The target is a STAS domain-containing protein from Ignatzschineria.

Target sequence: MEKRIAEVVEEASIYQLKGCFDKFTIPEKWKQLKGQWESNPPSVIDLSGVEECDSALIALLVEAKRLSPNLAIDSIPENLVQLLELYQVKDLFS

Starting minibinder sequence: SNLEEEFKSNEELIKEAIKQLKEVGISDEEIEEYKKKGVIDEDAESPTEAALYFLFNIGNVVPEKKRDPIAKIGMQLLKIVLENQ

Folding the sequences together gives this model.
Amino acid sequence: MEKRIAEVVEEASIYQLKGCFDKFTIPEKWKQLKGQWESNPPSVIDLSGVEECDSALIALLVEAKRLSPNLAIDSIPENLVQLLELYQVKDLFS
Amino acid sequence: SNLEEEFKSNEELIKEAIKQLKEVGISDEEIEEYKKKGVIDEDAESPTEAALYFLFNIGNVVPEKKRDPIAKIGMQLLKIVLENQ
């Protein structure tokens, strides 16, 4: 298995997630993101650059929504939509 | 839902997590491994962080066959914590 890369690009309150956001990459990034989001709540999280993801990304997005209730999540990958339905947590993002 | 309770401490969330893990067949030995590998984090700063660590770390420890049932447990615990914020 190849190297997993996760990159977050912030411009104002817009956060672009790029690469692999899963149980192997998110644990090393989430404390920094949480601190940033506490100081600068995200208005948009753009998932168009996400290449791979799993349920850890759902947990990350739920935390983002907790810190910014009006958050908009753009370009949700189809496999993530299926996971949201599987886990019965789509209402947390509505 | 039967999980309308509020988690006032990490210990309460962890006890509920362990209860539900045992209900889906996770052994006491596996639970001890989950504690060592950070899935069950007794030192988390809040119930919210305990639930997040649970979900972030299951891939490093939990066999693929068991990942979805265990992830569902974590998601429901997190939902309870968030509904009480």

All structures and outcomes described here are model predictions, and none is an experimental measurement.

## Trial 1: E49A/K72V

In the starting design, the first reference, binder E49 on helix 3 rests against target W30, while K72 on helix 4 only grazes target Y87. The calculation disfavors E49A/K72V. The variant cannot be placed reliably on the target, so its contacts offer no explanation, and neither replacement can be singled out.

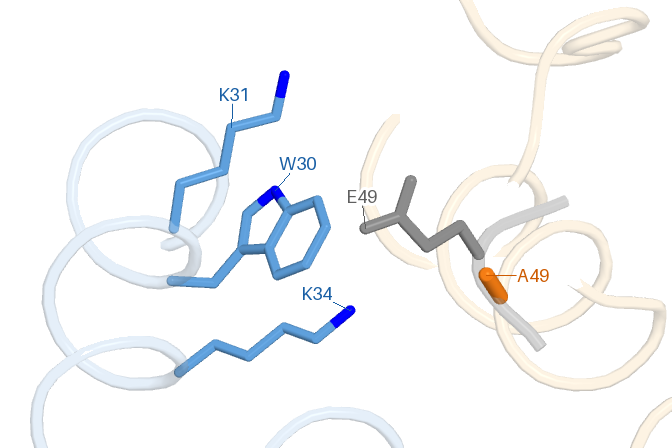
E49A near target W30, K31 and K34, with the old side chain gray, the new one orange and target residues blue. Each close-up shows one of several predicted models, with close polar atoms joined by dashes; the discussion ignores those that don't recur across predictions.

## Trial 2: L55V

L55V shortens a helix 3 side chain that lies against target A59. The variant ranks higher and becomes the reference. Valine still meets A59, and binder L78, K79 and L82 gain contacts with target A59, L92 and K65, respectively. The smaller residue may let helix 4 settle closer.

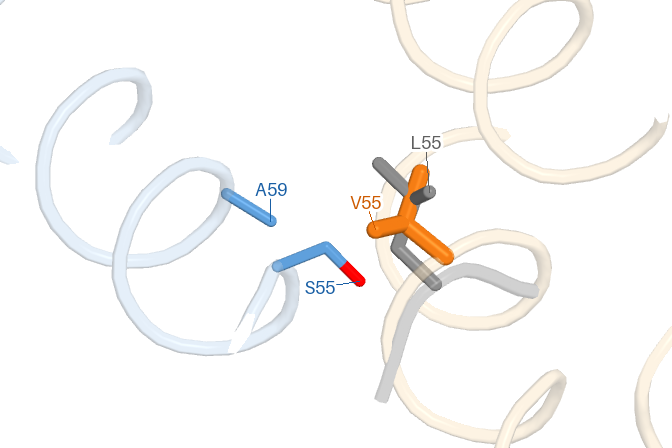
L55V beside target S55 and A59.

## Trial 3: L52R

Binder L52, on helix 3, touches target W30, A59 and E63. With L52R the design ranks lower, and no dependable binding arrangement is predicted. Although arginine could in principle pair with E63, a long, charged side chain probably fits poorly against the nonpolar W30 and A59.

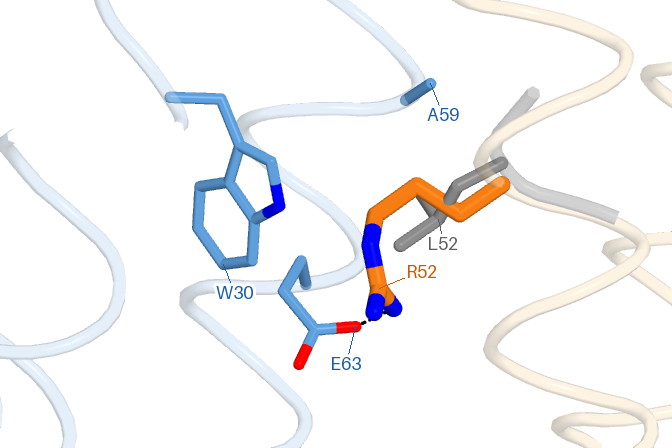
L52R with target W30, A59 and E63.

## Trial 4: T48F

T48F puts an aromatic ring on helix 3, where threonine contacts only target R66. The calculation strongly favors it, and it is carried forward. Phenylalanine spans target V62, E63 and R66, while binder G59, D68 and K72 gain contacts elsewhere. The ring likely covers the valine and the aliphatic stems of the charged residues, a surface too broad for threonine.

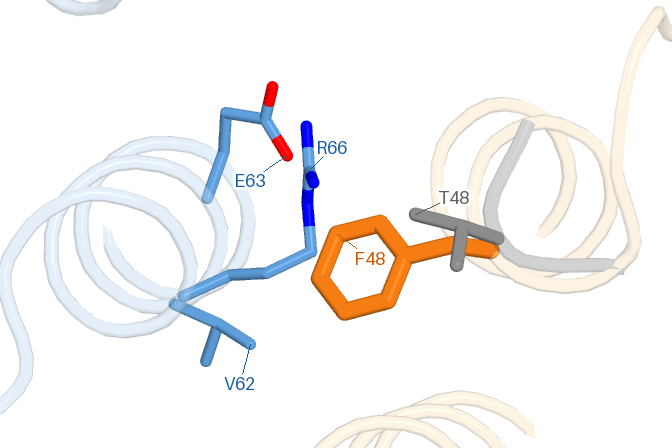
T48F against target V62, E63 and R66.

## Trial 5: R67Y/Q76W

On helix 4, binder R67 sits near the like charge of target K23, and Q76 hydrogen-bonds to the backbone of target Y87 and Q88. R67Y/Q76W ranks lower. Y67 forms a hydrogen bond with target S55, but W76 makes no lasting contact. Binder E49 gains a salt bridge to target K34, whereas hydrogen bonds from G59 and N60 to target K23 and from K72 to target Q88 disappear. The lost polar contacts may outweigh the relief from repulsion, though the two replacements cannot be separated.

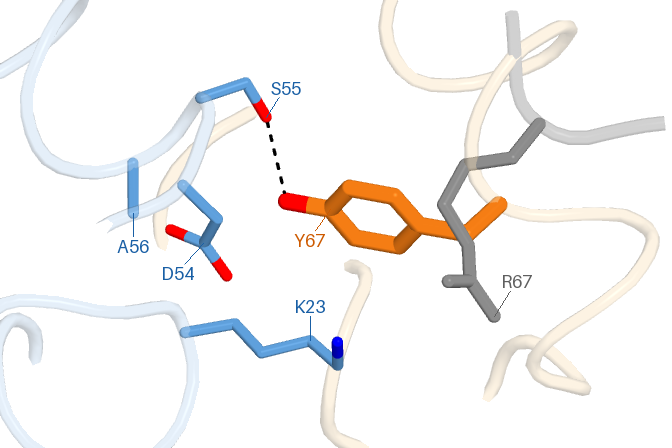
R67Y among target K23, D54, S55 and A56.

## Trial 6: Q85N

Q85N removes a methylene from the binder's C-terminal residue, which leans on target R66. It is strongly disfavored. Asparagine scarcely reaches R66, and binder G59, N60 and D68 lose contacts with target K23 or Y87. Glutamine's length may help steady the binder, but the local change does not readily explain so large an effect.

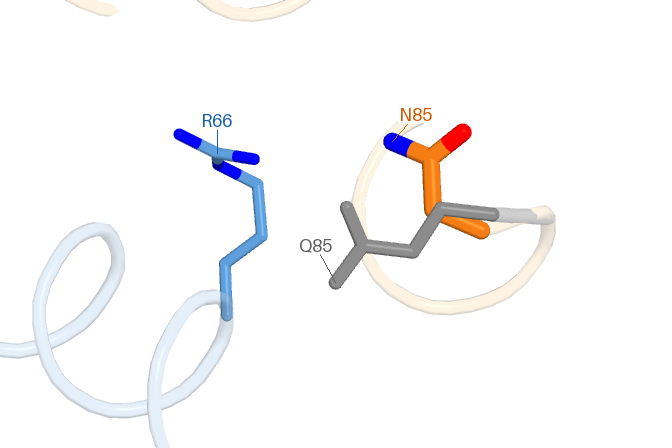
Q85N next to target R66.

## Trial 7: R67F/M75L/L82Y

This trial alters helix 4 at R67, close to target K23; at M75, which touches target S55, I58 and Y87; and at L82, which meets target V62, K65, R66 and L92. The combination ranks far higher, and all three replacements enter the reference.

F67 lies against target K23, D54 and S55, L75 contacts target I58, A59 and Y87, and Y82 keeps the leucine's partners. Binder E64 gains a salt bridge to K23, and D68 and K79 gain hydrogen bonds, although Y53, F56 and G59 each give up a contact. Removing charge repulsion and improving the nonpolar fit are plausible causes, but the credit belongs to the set.

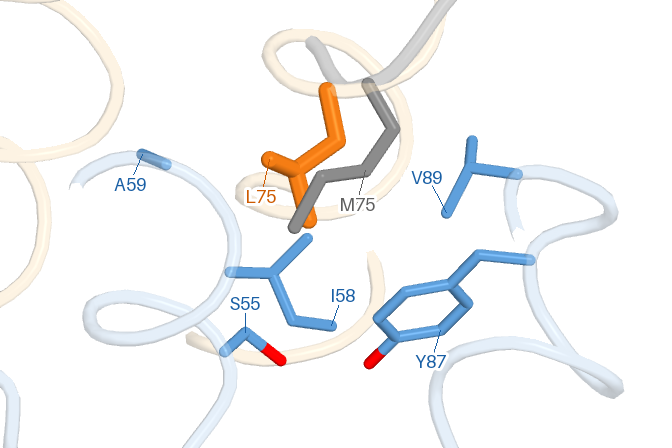
M75L among target S55, I58, A59, Y87 and V89.

## Trial 8: N60Y

Binder N60, on helix 3, just brushes target K23, F24 and P27. The calculation disfavors N60Y. Tyrosine does settle against P27, so the contacts leave the decline unexplained; this peripheral site may simply accommodate a bulky ring poorly.

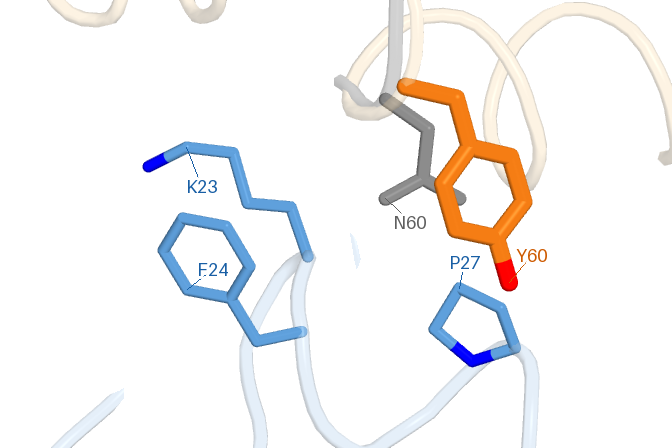
N60Y near target K23, F24 and P27.

## Trial 9: L52I/Y82K

In the reference, binder L52 touches target A59 and E63, and Y82 covers target V62, K65, R66 and L92. L52I/Y82K ranks lower. I52 shifts to A59 and V62, while K82 retains only L92 and adds a hydrogen bond to the target backbone at S94. Other contacts are both gained and lost. Exchanging a broad ring for a positive charge near K65 and R66 could be costly, but the isoleucine may also contribute.

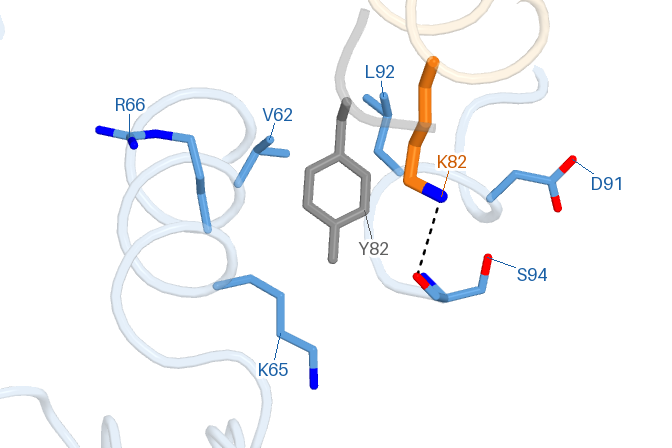
Y82K with target V62, K65, R66, D91, L92 and S94.

## Trial 10: F56V

F56V shrinks a helix 3 residue that contacts target I26, W30, A59 and L60. The ranking is essentially unchanged, and the reference keeps phenylalanine. Valine reaches only W30, and binder F48, Y82 and E83 also lose contacts, while E49 gains a salt bridge to target R66. That bridge may compensate, or the ring may matter less than its many neighbors suggest.

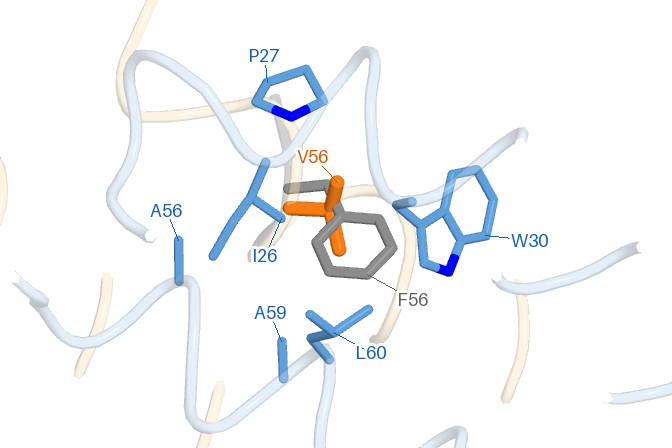
F56V with target I26, P27, W30, A56, A59 and L60.

## Trial 11: L75Q

Binder L75 sits among target I58, A59 and Y87. The polar replacement L75Q is heavily disfavored by the calculation. Glutamine keeps I58 and Y87 and hydrogen-bonds to the backbone of target S55, but A59 is lost, as are contacts made by binder F67 and D68. The new bond probably cannot repay the cost of burying an amide in a nonpolar site that accepts methionine and leucine.

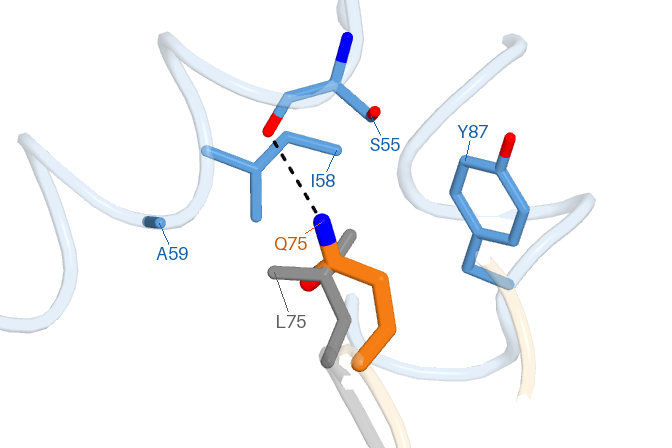
L75Q among target S55, I58, A59 and Y87.

## Trial 12: F48K

F48K substitutes lysine for the ring lying across target V62, E63 and R66. The design ranks much lower. Lysine touches only R66, bringing like charges together, and the hydrogen bond between binder D68 and target Y87 is lost. Together with the threonine result, this suggests that position 48 needs a broad, uncharged surface.

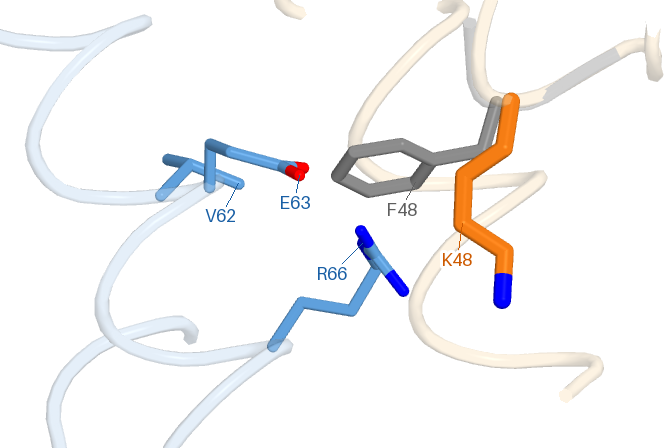
F48K beside target V62, E63 and R66.

## Trial 13: L13F/Y53E

Binder L13, on helix 1, has no persistent contact with the target, whereas Y53, on helix 3, touches target W30 and hydrogen-bonds to target K34. L13F/Y53E is favored and becomes the reference. F13 also stays clear of the target, and E53 only skims W30 and K31. Binder V55, F56 and D68 gain packing contacts, while F67 loses some and D68 loses a backbone hydrogen bond. Glutamate may suit the nearby target lysines, or F13 may adjust the binder's fold; the contacts do not settle the matter.

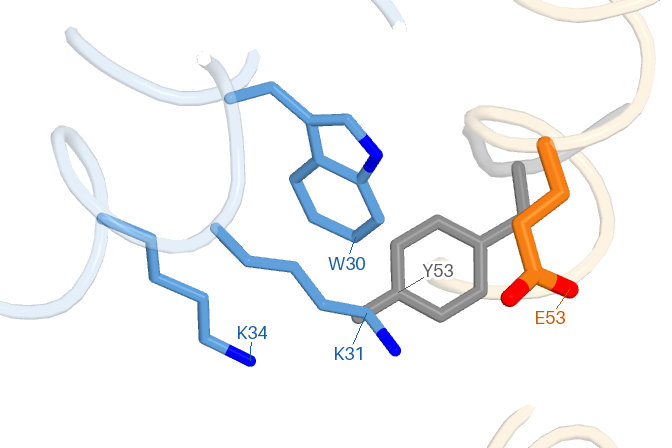
Y53E near target W30, K31 and K34.

## Trial 14: K37A/P69I

Neither binder K37, on helix 2, nor P69, on helix 4, engages the target consistently. K37A/P69I leaves the ranking about level and is not adopted. The new residues likewise make no regular contact, which probably accounts for the indifference.

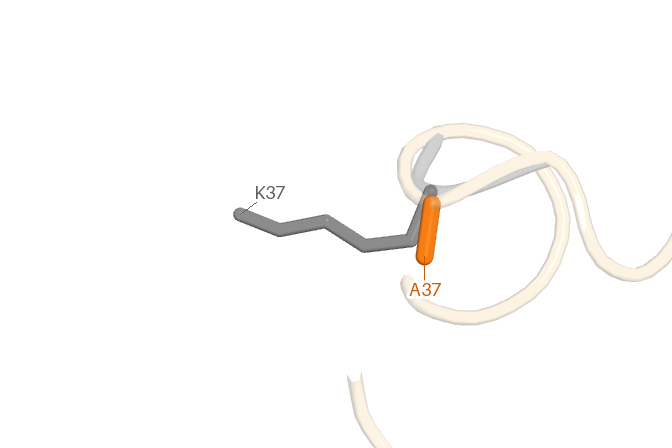
K37A, with no target residue close enough to be drawn.

## Trial 15: E49D/E53G/G59I

On helix 3, binder E49 and E53 lightly touch target W30 and K31, and G59 grazes target K23. E49D/E53G/G59I ranks far lower. D49 and G53 fall out of contact, while I59 presses against target K23 and A56. Binder V55, F67 and L75 lose their respective contacts with target S55, K23 and A59. Isoleucine may crowd the interface and the new glycine may weaken the helix, but neither effect is isolated.

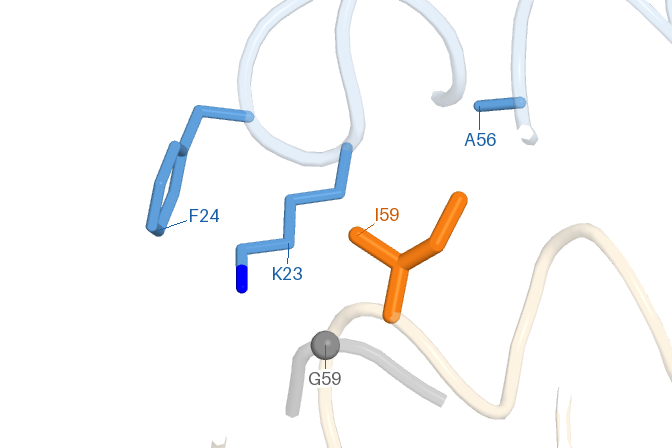
G59I beside target K23, F24 and A56.

## Trial 16: N60Y

N60Y is tried on the updated reference, in which binder N60 no longer holds any contact with the target. The calculation disfavors it here too. Tyrosine again meets target P27, showing in a second background that an added contact need not improve a design.

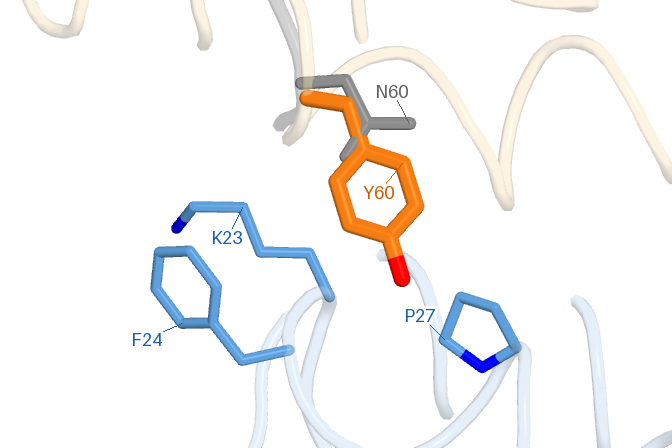
N60Y with target K23, F24 and P27.

## What the predictions favor

The best design is the reference established in trial 13, carrying L13F/T48F/Y53E/L55V/R67F/M75L/L82Y. It ranks far higher than the start, and its interface is predicted with confidence.

Final sequence: SNLEEEFKSNEEFIKEAIKQLKEVGISDEEIEEYKKKGVIDEDAESPFEAALEFVFNIGNVVPEKKFDPIAKIGLQLLKIVYENQ

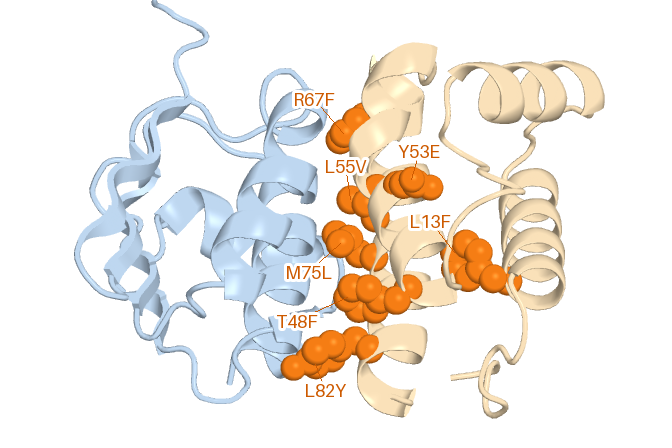
The final complex, with the target pale blue, the binder pale orange and side chains that differ from the start as orange spheres.

The predictions favor a binder whose helices 3 and 4 cover the target's I58, A59, V62 and Y87 with nonpolar side chains. The clearest preferences are phenylalanine at binder position 48, across target V62, E63 and R66, and leucine over glutamine at 75. Leucine suits 52 and the smaller valine suits 55, both beside target A59, which L78 also touches. Position 56 accepts phenylalanine or valine against target W30. F67 near target K23 and Y82 near target K65 and R66 are supported only as part of a combination, as are F13 and E53.

Polar residues complete the modelled interface: binder D68, K72 and Q76 hydrogen-bond to target Y87 or Q88, K79 pairs with target D91, and position 85 prefers glutamine to asparagine for reaching target R66. The calculation argues against positive charge at binder 48 or 52, a polar amide at 75 and tyrosine at 60, even where such a replacement creates a new contact.